Scientist: The target is a DUF3168 domain-containing protein from Planococcus.

Target sequence: MKEVEHLTTNLIPTVELQKAVYQKLSAHYTTYDLRPPNAQFPYILIGEDVTVDNLTKGDKRTTHNLTIHTFSQSTKSLESKTMNHLVKESLLNDLELSGFYVDLNKLSMMMTTKEEETDGAIHHGIIQFDITIREK

Starting nanobody sequence: QVQLVESGGGLVQAGGSLRLSCAASRSTYTIMLMGWYRQAPGKQRELVADIFKSGRAGYADSVKGRFTIARDNAKNTAYLQMNSLKPEDTAVYYCNAAFFSSSRPSLWGQGTQVTVSS

Predicted structure:
């Protein structure tokens, strides 16, 4: 095990958080960080990461309000409900980042909206997390 | 290697019942979600029922009140009890399992045929 030379200070909190979130979600649903023009339902979109530095006590911590979007085009609400709960369970459990500890991770908001479209209703889930990470 | 082993399919008369089982072999990884999809000839695969480790279950509208999903977490096994079967329930049924770990992709079973004759 050769870890000493890999303790690097060049890791970027928002980048490492997005990588970990992508790995967790893409195992189960098509997942994008930038929606392509012809995205096929169902899919997940990793949305905004609003980041605030924690300036107390010299700790190298950042707090992230992360938004995840789910999209399902179906007359069946089960798919949307399953996607939203899966996002919640996937990100609240065993979320690990290279070079960081996850000190706090909680769901801050979950909602669903429905849009009528020519090809059927689109269920749009919005799930937000507050995640505090600290440099190892 | 973790595998899903499905059983319980077959031929049944309309109004009859079948029980599907899906067992995950020798997994050291916790299964977050287990469920069944089905695919009839010429149709897209659709989610029928699923159940989270917590016991939270969901059902497609077309099967509510007729199908019941359950899981035995100690055995890594899910069961789909299918009652009041209709010819439109005829399909290949596929089990799916999703893990908490990001290092384990979702797994699919090989599929089991369910045929409901009128």

The structures and outcomes discussed here are a model's predictions, plausible but not confirmed by measurement.

With residues numbered sequentially along each chain, how does G58L in the binder's CDR2 fare?

Colleague: It ranks far lower than the starting design. Gly58 only grazes the target's Leu78, and with leucine there the binder cannot be placed reliably. Glycine has no side chain, so this spot may lack room for one or depend on glycine's backbone freedom.

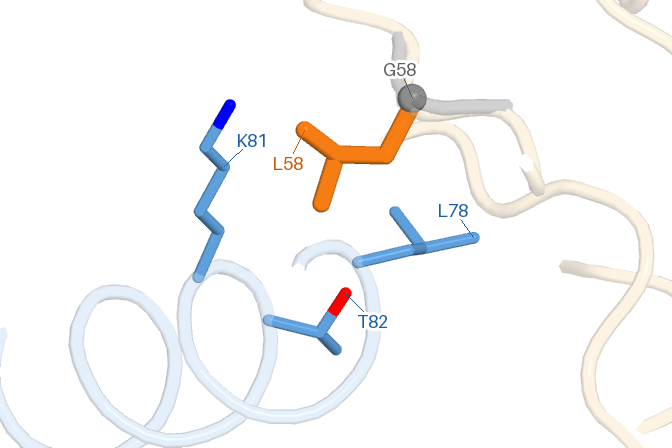
G58L is overlaid on the earlier pose, with the old residue gray, the new one orange, and target Leu78, Lys81 and Thr82 blue. Each close-up shows one of several predicted models, with close polar atoms joined by dashes; the text counts only contacts that most of the models share.

Scientist: What about P105Y, in CDR3?

Colleague: This candidate also scores far below the start. Pro105 lightly touches the target's Ala27, while the tyrosine version has no dependable pose. Proline may hold the loop in shape, or the large aromatic ring may not fit against the target's helix.

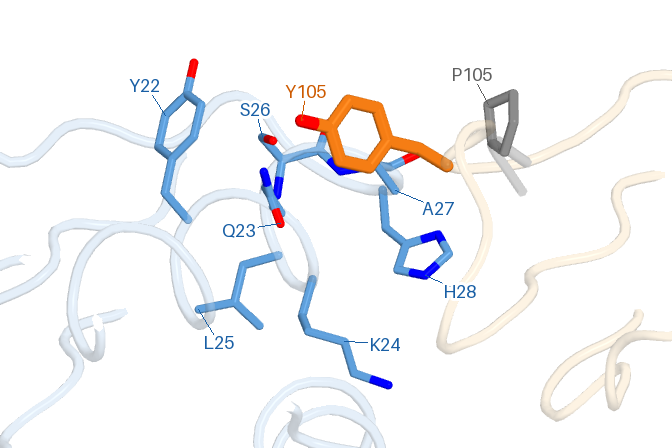
P105Y is overlaid on the earlier pose beside target residues Tyr22 through His28.

Scientist: And Y59L, in CDR2?

Colleague: It is a far better predicted binder and becomes the best design so far. The contacts don't explain why. Tyrosine and leucine both just brush the target's Leu78, and the only new feature puts the binder's Lys64 near the target's Lys81, a pairing of like charges that would ordinarily repel.

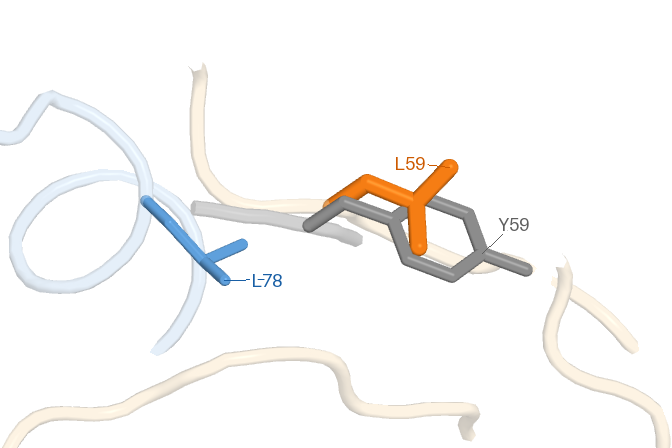
Y59L is shown with target Leu78.

Scientist: With Leu59 kept, what does A98N in CDR3 do?

Colleague: It ranks far lower than the best design so far. Ala98 makes marginal contact with the target's His28, and asparagine leaves the binder's placement uncertain. Its short polar side chain may be shielded from water without finding hydrogen-bond partners.

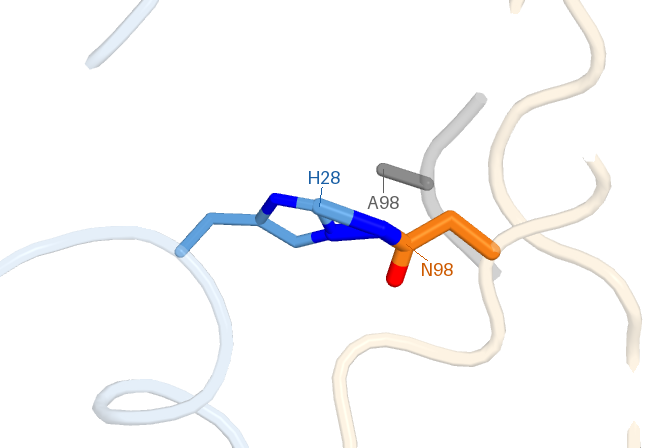
A98N is shown with target His28.

Scientist: How does A98K compare, at the same position?

Colleague: It scores above the best design so far and is carried forward with Y59L. Where alanine hardly reaches the target, Lys98 rests against its His28 and Leu86. The long hydrocarbon stem probably fills space while letting the charged tip reach water, which the shorter asparagine could not do for its amide.

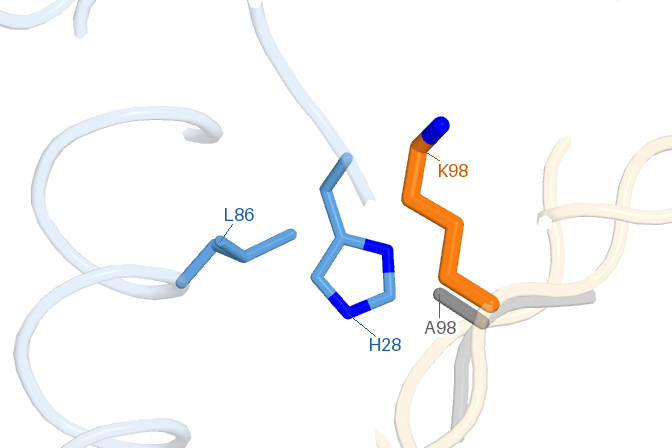
A98K is shown with target His28 and Leu86.

Scientist: What happens with Y29R/S54D/F100Y, one mutation in each CDR?

Colleague: The candidate ranks about level with the best design so far and isn't kept. Binder position 29 has no consistent target contact either way. Asp54 turns serine's faint touch on the target's His85 into a hydrogen bond, but sits near the target's negative Glu89. Tyr100 retains phenylalanine's backbone hydrogen bond to target Lys24 and its packing against Glu89 and Asn93, and adds a hydrogen bond to Glu89. The gains may be offset by repulsion or by the cost of shedding water.

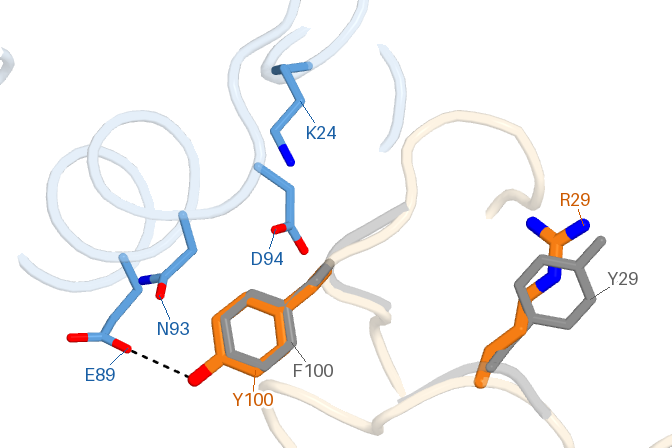
F100Y and Y29R are shown with target Lys24, Glu89, Asn93 and Asp94.

Scientist: And F52T/K98N/F99M, across CDR2 and CDR3?

Colleague: That is a far poorer predicted binder, with no reliable placement. It removes the Phe52 ring that lies against target Thr82, His85, Leu86 and Glu89, along with the lysine that meets target His28 and Leu86. It also replaces Phe99, which has a backbone hydrogen bond to that histidine. Asn98 already fares badly alone, but the three effects can't be separated here.

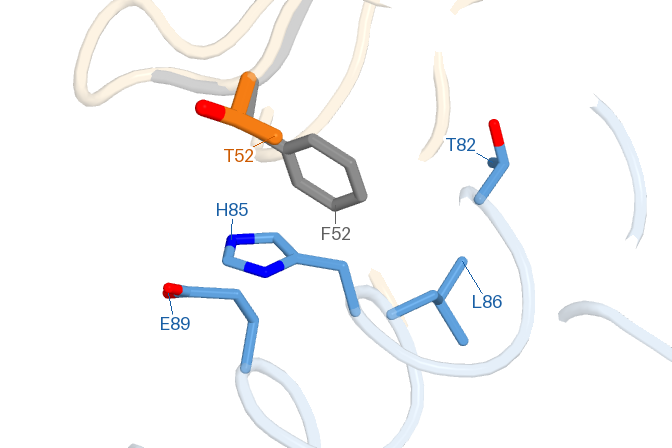
F52T is overlaid on the earlier pose with target Thr82, His85, Leu86 and Glu89.

Scientist: What of F52Y/F99D/S106T, in the same loops?

Colleague: It is far inferior by the score, and no trustworthy complex emerges. Tyrosine adds a hydroxyl to a ring already nestled against the target's helix, aspartate puts a charge where Phe99 bonds to target His28, and threonine enlarges Ser106, which skims target Ala27 and His28. Any of these could be responsible.

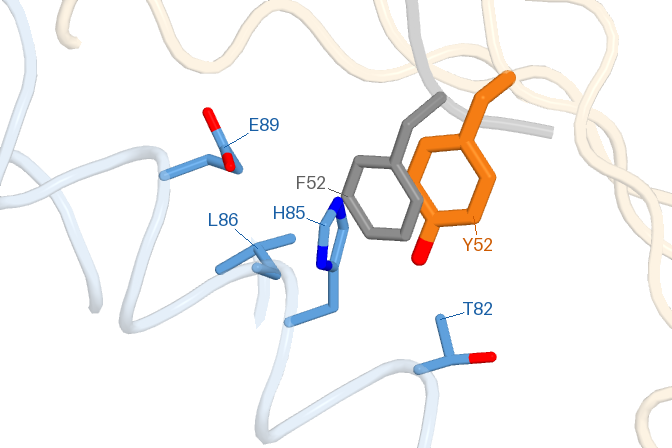
F52Y is shown with target Thr82, His85, Leu86 and Glu89.

Scientist: How does M32L in CDR1 do?

Colleague: It ranks lower, so methionine stays. Met32 spans target His28, Leu86 and Glu89, whereas leucine reaches only the latter two. The binder's Phe52 and Phe100 also lose their packing against Glu89, although Lys98 gains a hydrogen bond to the backbone of target His28. Methionine's longer, unbranched chain seems better suited to bridging the two target helices.

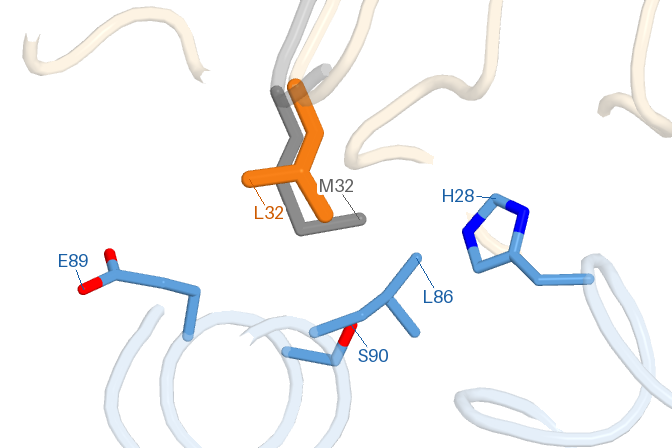
M32L is shown with target His28, Leu86, Glu89 and Ser90.

Scientist: And D50L/L59P/F99N, in CDR2 and CDR3?

Colleague: This scores far below the best design so far, and its pose is uncertain. Leucine's side chain cannot replace Asp50's hydrogen bond to target Thr82. Proline may distort the backbone where Leu59 brushes target Leu78, and asparagine may unsettle the loop where Phe99 meets target His28. No single mutation can take the blame.

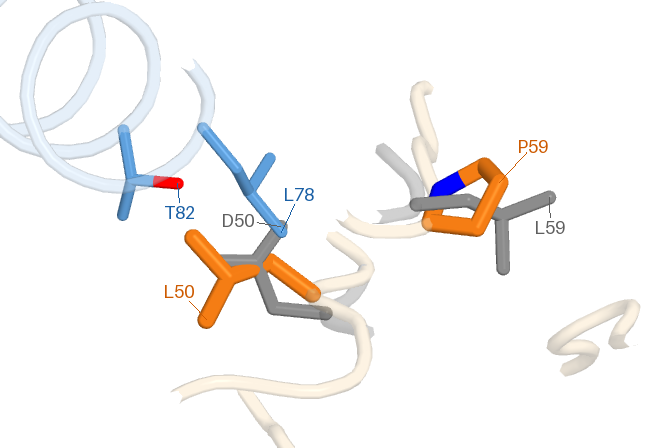
D50L and L59P are overlaid on the earlier pose with target Leu78 and Thr82.

Scientist: What about S54D/R56V/S106N, also in CDR2 and CDR3?

Colleague: It ranks higher and becomes the best design so far, so all three join Y59L/A98K. Asp54 hydrogen-bonds to target His85 and Asn106 to target His28, where each serine made only glancing contact. Val56 lies against His85 as arginine did. On the other hand, Asp54 is near the like-charged target Glu89, and the binder's Ser102 no longer rests on target Lys24. The new bonds may help, but the credit can't be assigned, and S54D also appears in the earlier candidate that ranks level.

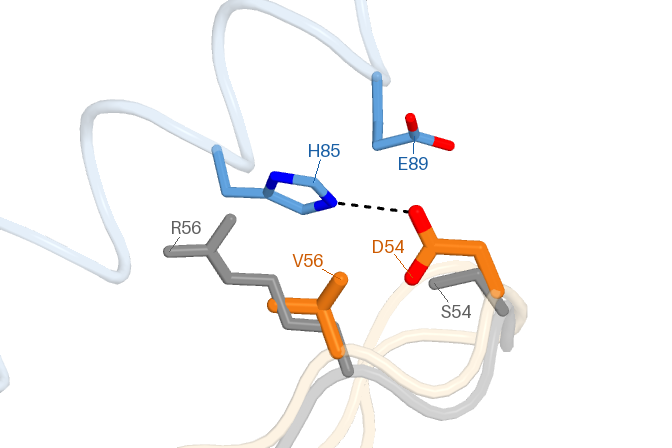
S54D and R56V are shown with target His85 and Glu89.

Scientist: On that background, what does L33F in CDR1 do?

Colleague: It scores about the same and is left out. Leu33 just reaches target Thr82 and Leu86, while phenylalanine sits firmly against Thr82. The binder's Leu47 also gains packing with Thr82, and its Ser102 returns to target Lys24. The extra contact brings no clear predicted benefit.

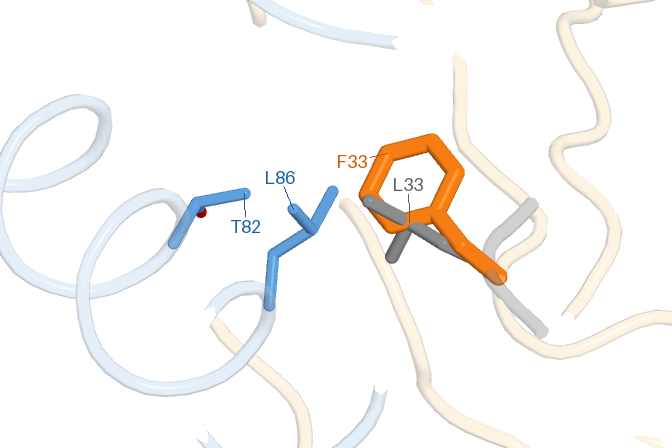
L33F is shown with target Thr82 and Leu86.

Scientist: And N106F, in CDR3?

Colleague: It is neither clearly superior nor inferior by the score, so Asn106 stays. Phenylalanine gives up the hydrogen bond to target His28 and only grazes Ala27. The binder also loses Met32's packing and Phe99's backbone bond with that histidine. The contacts don't explain why these losses cost so little.

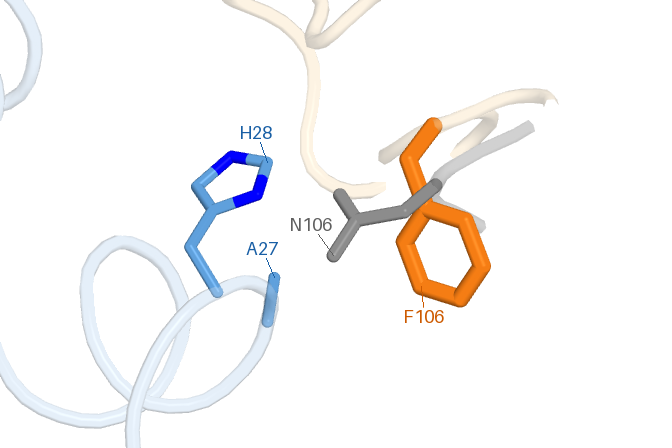
N106F is shown with target Ala27 and His28.

Scientist: What if the mutation is N106D?

Colleague: The candidate ranks about level and isn't adopted. Aspartate, close to asparagine in shape, preserves the hydrogen bond to target His28, and the binder's Ser102 regains contact with target Lys24. A negative charge appears to be tolerated here.

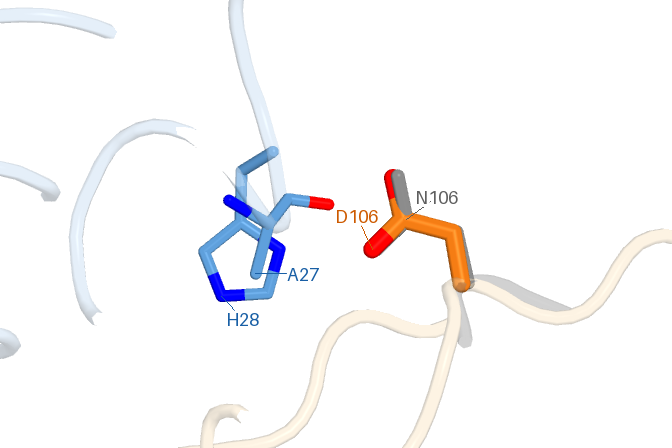
N106D is shown with target Ala27 and His28.

Scientist: How does F52E/D54R/K98S fare, across CDR2 and CDR3?

Colleague: It is a far poorer predicted binder that can't be positioned with confidence. Glutamate replaces the ring covering target Thr82, His85 and Leu86, and may repel nearby Glu89. Arginine replaces the aspartate bonded to target His85, and serine is probably too short to reproduce Lys98's packing against target His28. Their separate costs are unknown.

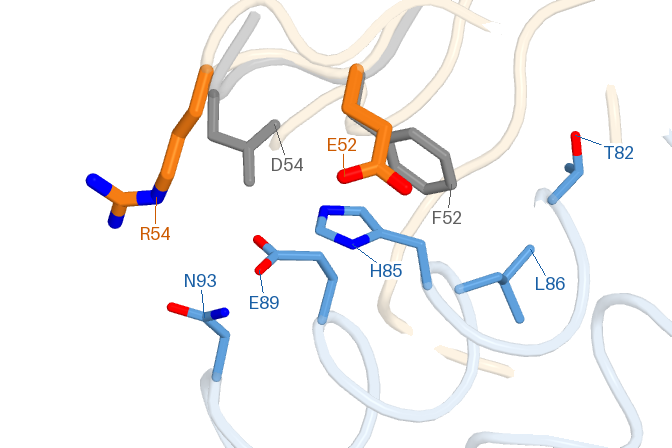
D54R and F52E are overlaid on the earlier pose with target Thr82, His85, Leu86, Glu89 and Asn93.

Scientist: And F52L alone?

Colleague: It scores far below the best design so far, again without a dependable pose. Leucine is still hydrophobic, so that property alone seems insufficient. The target surface formed by Thr82, His85 and Leu86 probably needs phenylalanine's broad, flat ring.

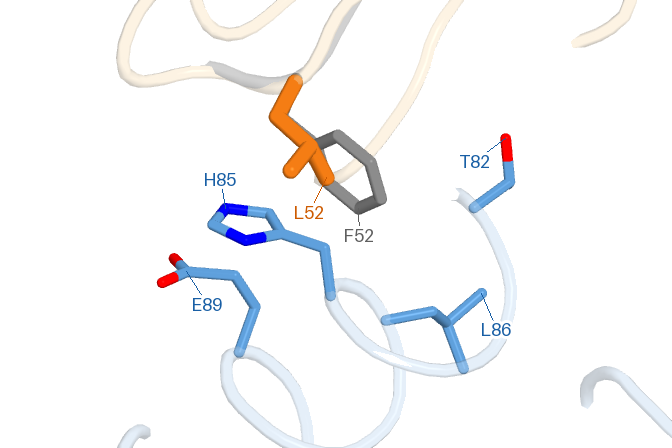
F52L is overlaid on the earlier pose with target Thr82, His85, Leu86 and Glu89.

Scientist: What does G58R in CDR2 do?

Colleague: It ranks far lower. Glycine's light touch on target Leu78 gives way to an uncertain placement. Charged arginine and nonpolar leucine both fare badly here, which points to size or backbone geometry more than polarity.

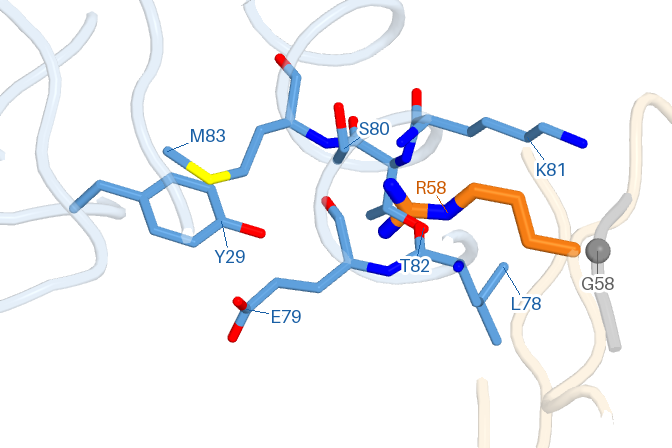
G58R is overlaid on the earlier pose with the target's Tyr29 and Leu78 through Met83.

Scientist: And N106Q, in CDR3?

Colleague: It scores about even with the best design so far and isn't kept. The longer glutamine still hydrogen-bonds to target His28, reaching its backbone. That fits a position with room for varied side chains.

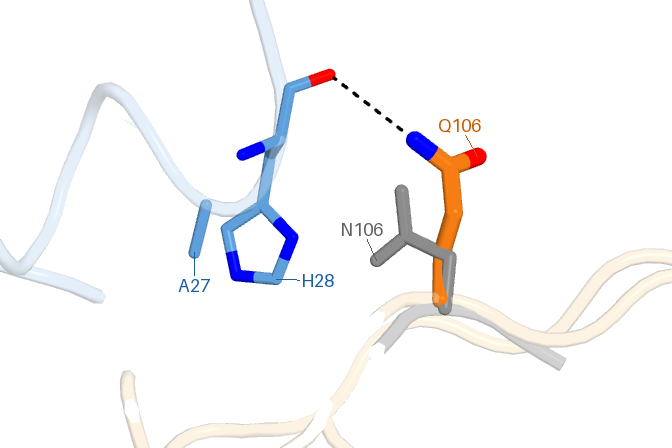
N106Q is shown with target Ala27 and His28.

Scientist: Which design ranks highest overall?

Colleague: The one carrying S54D/R56V/Y59L/A98K/S106N. It is a far better predicted binder than the start, with a confidently modelled interface.

Its sequence is: QVQLVESGGGLVQAGGSLRLSCAASRSTYTIMLMGWYRQAPGKQRELVADIFKDGVAGLADSVKGRFTIARDNAKNTAYLQMNSLKPEDTAVYYCNAKFFSSSRPNLWGQGTQVTVSS

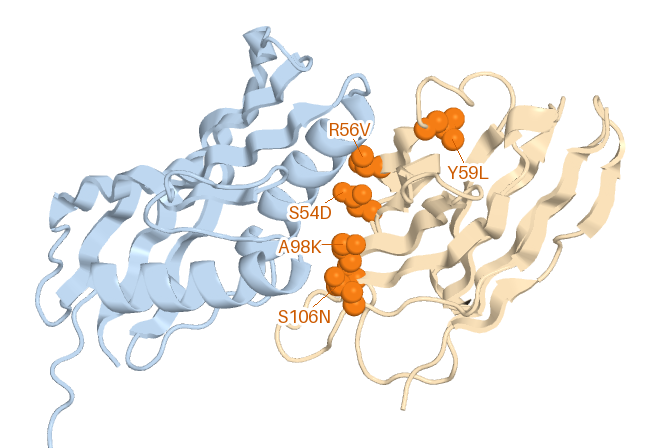
The whole final complex is shown with the target pale blue, the binder pale orange, and side chains that differ from the start as orange spheres.

Scientist: So what does this target want from a binder?

Colleague: The predictions favor packing across two target helices, with His28 on one and Thr82, His85, Leu86 and Glu89 on the other. In the binder, that means a flat aromatic ring at Phe52, a flexible nonpolar chain at Met32 and a long side chain at Lys98. Leucine is strongly preferred to tyrosine at 59, for reasons the contacts don't reveal.

Around that core, the binder's Leu47 rests on target Leu78, its Val56 on His85, and its Phe100 on Glu89 and Asn93. Binder Asp50 and Asp54 hydrogen-bond to target Thr82 and His85, while Phe99 and Phe100 make backbone bonds to target His28 and Lys24, though no single mutation tests these positions. Position 106 is permissive, with asparagine, aspartate, glutamine and phenylalanine ranking alike.

The predictions argue against bulk at the binder's Gly58, tyrosine in place of Pro105, asparagine at 98, and leucine at 32 or 52. They also suggest that an added hydrogen bond or packing contact does not necessarily make a better predicted binder.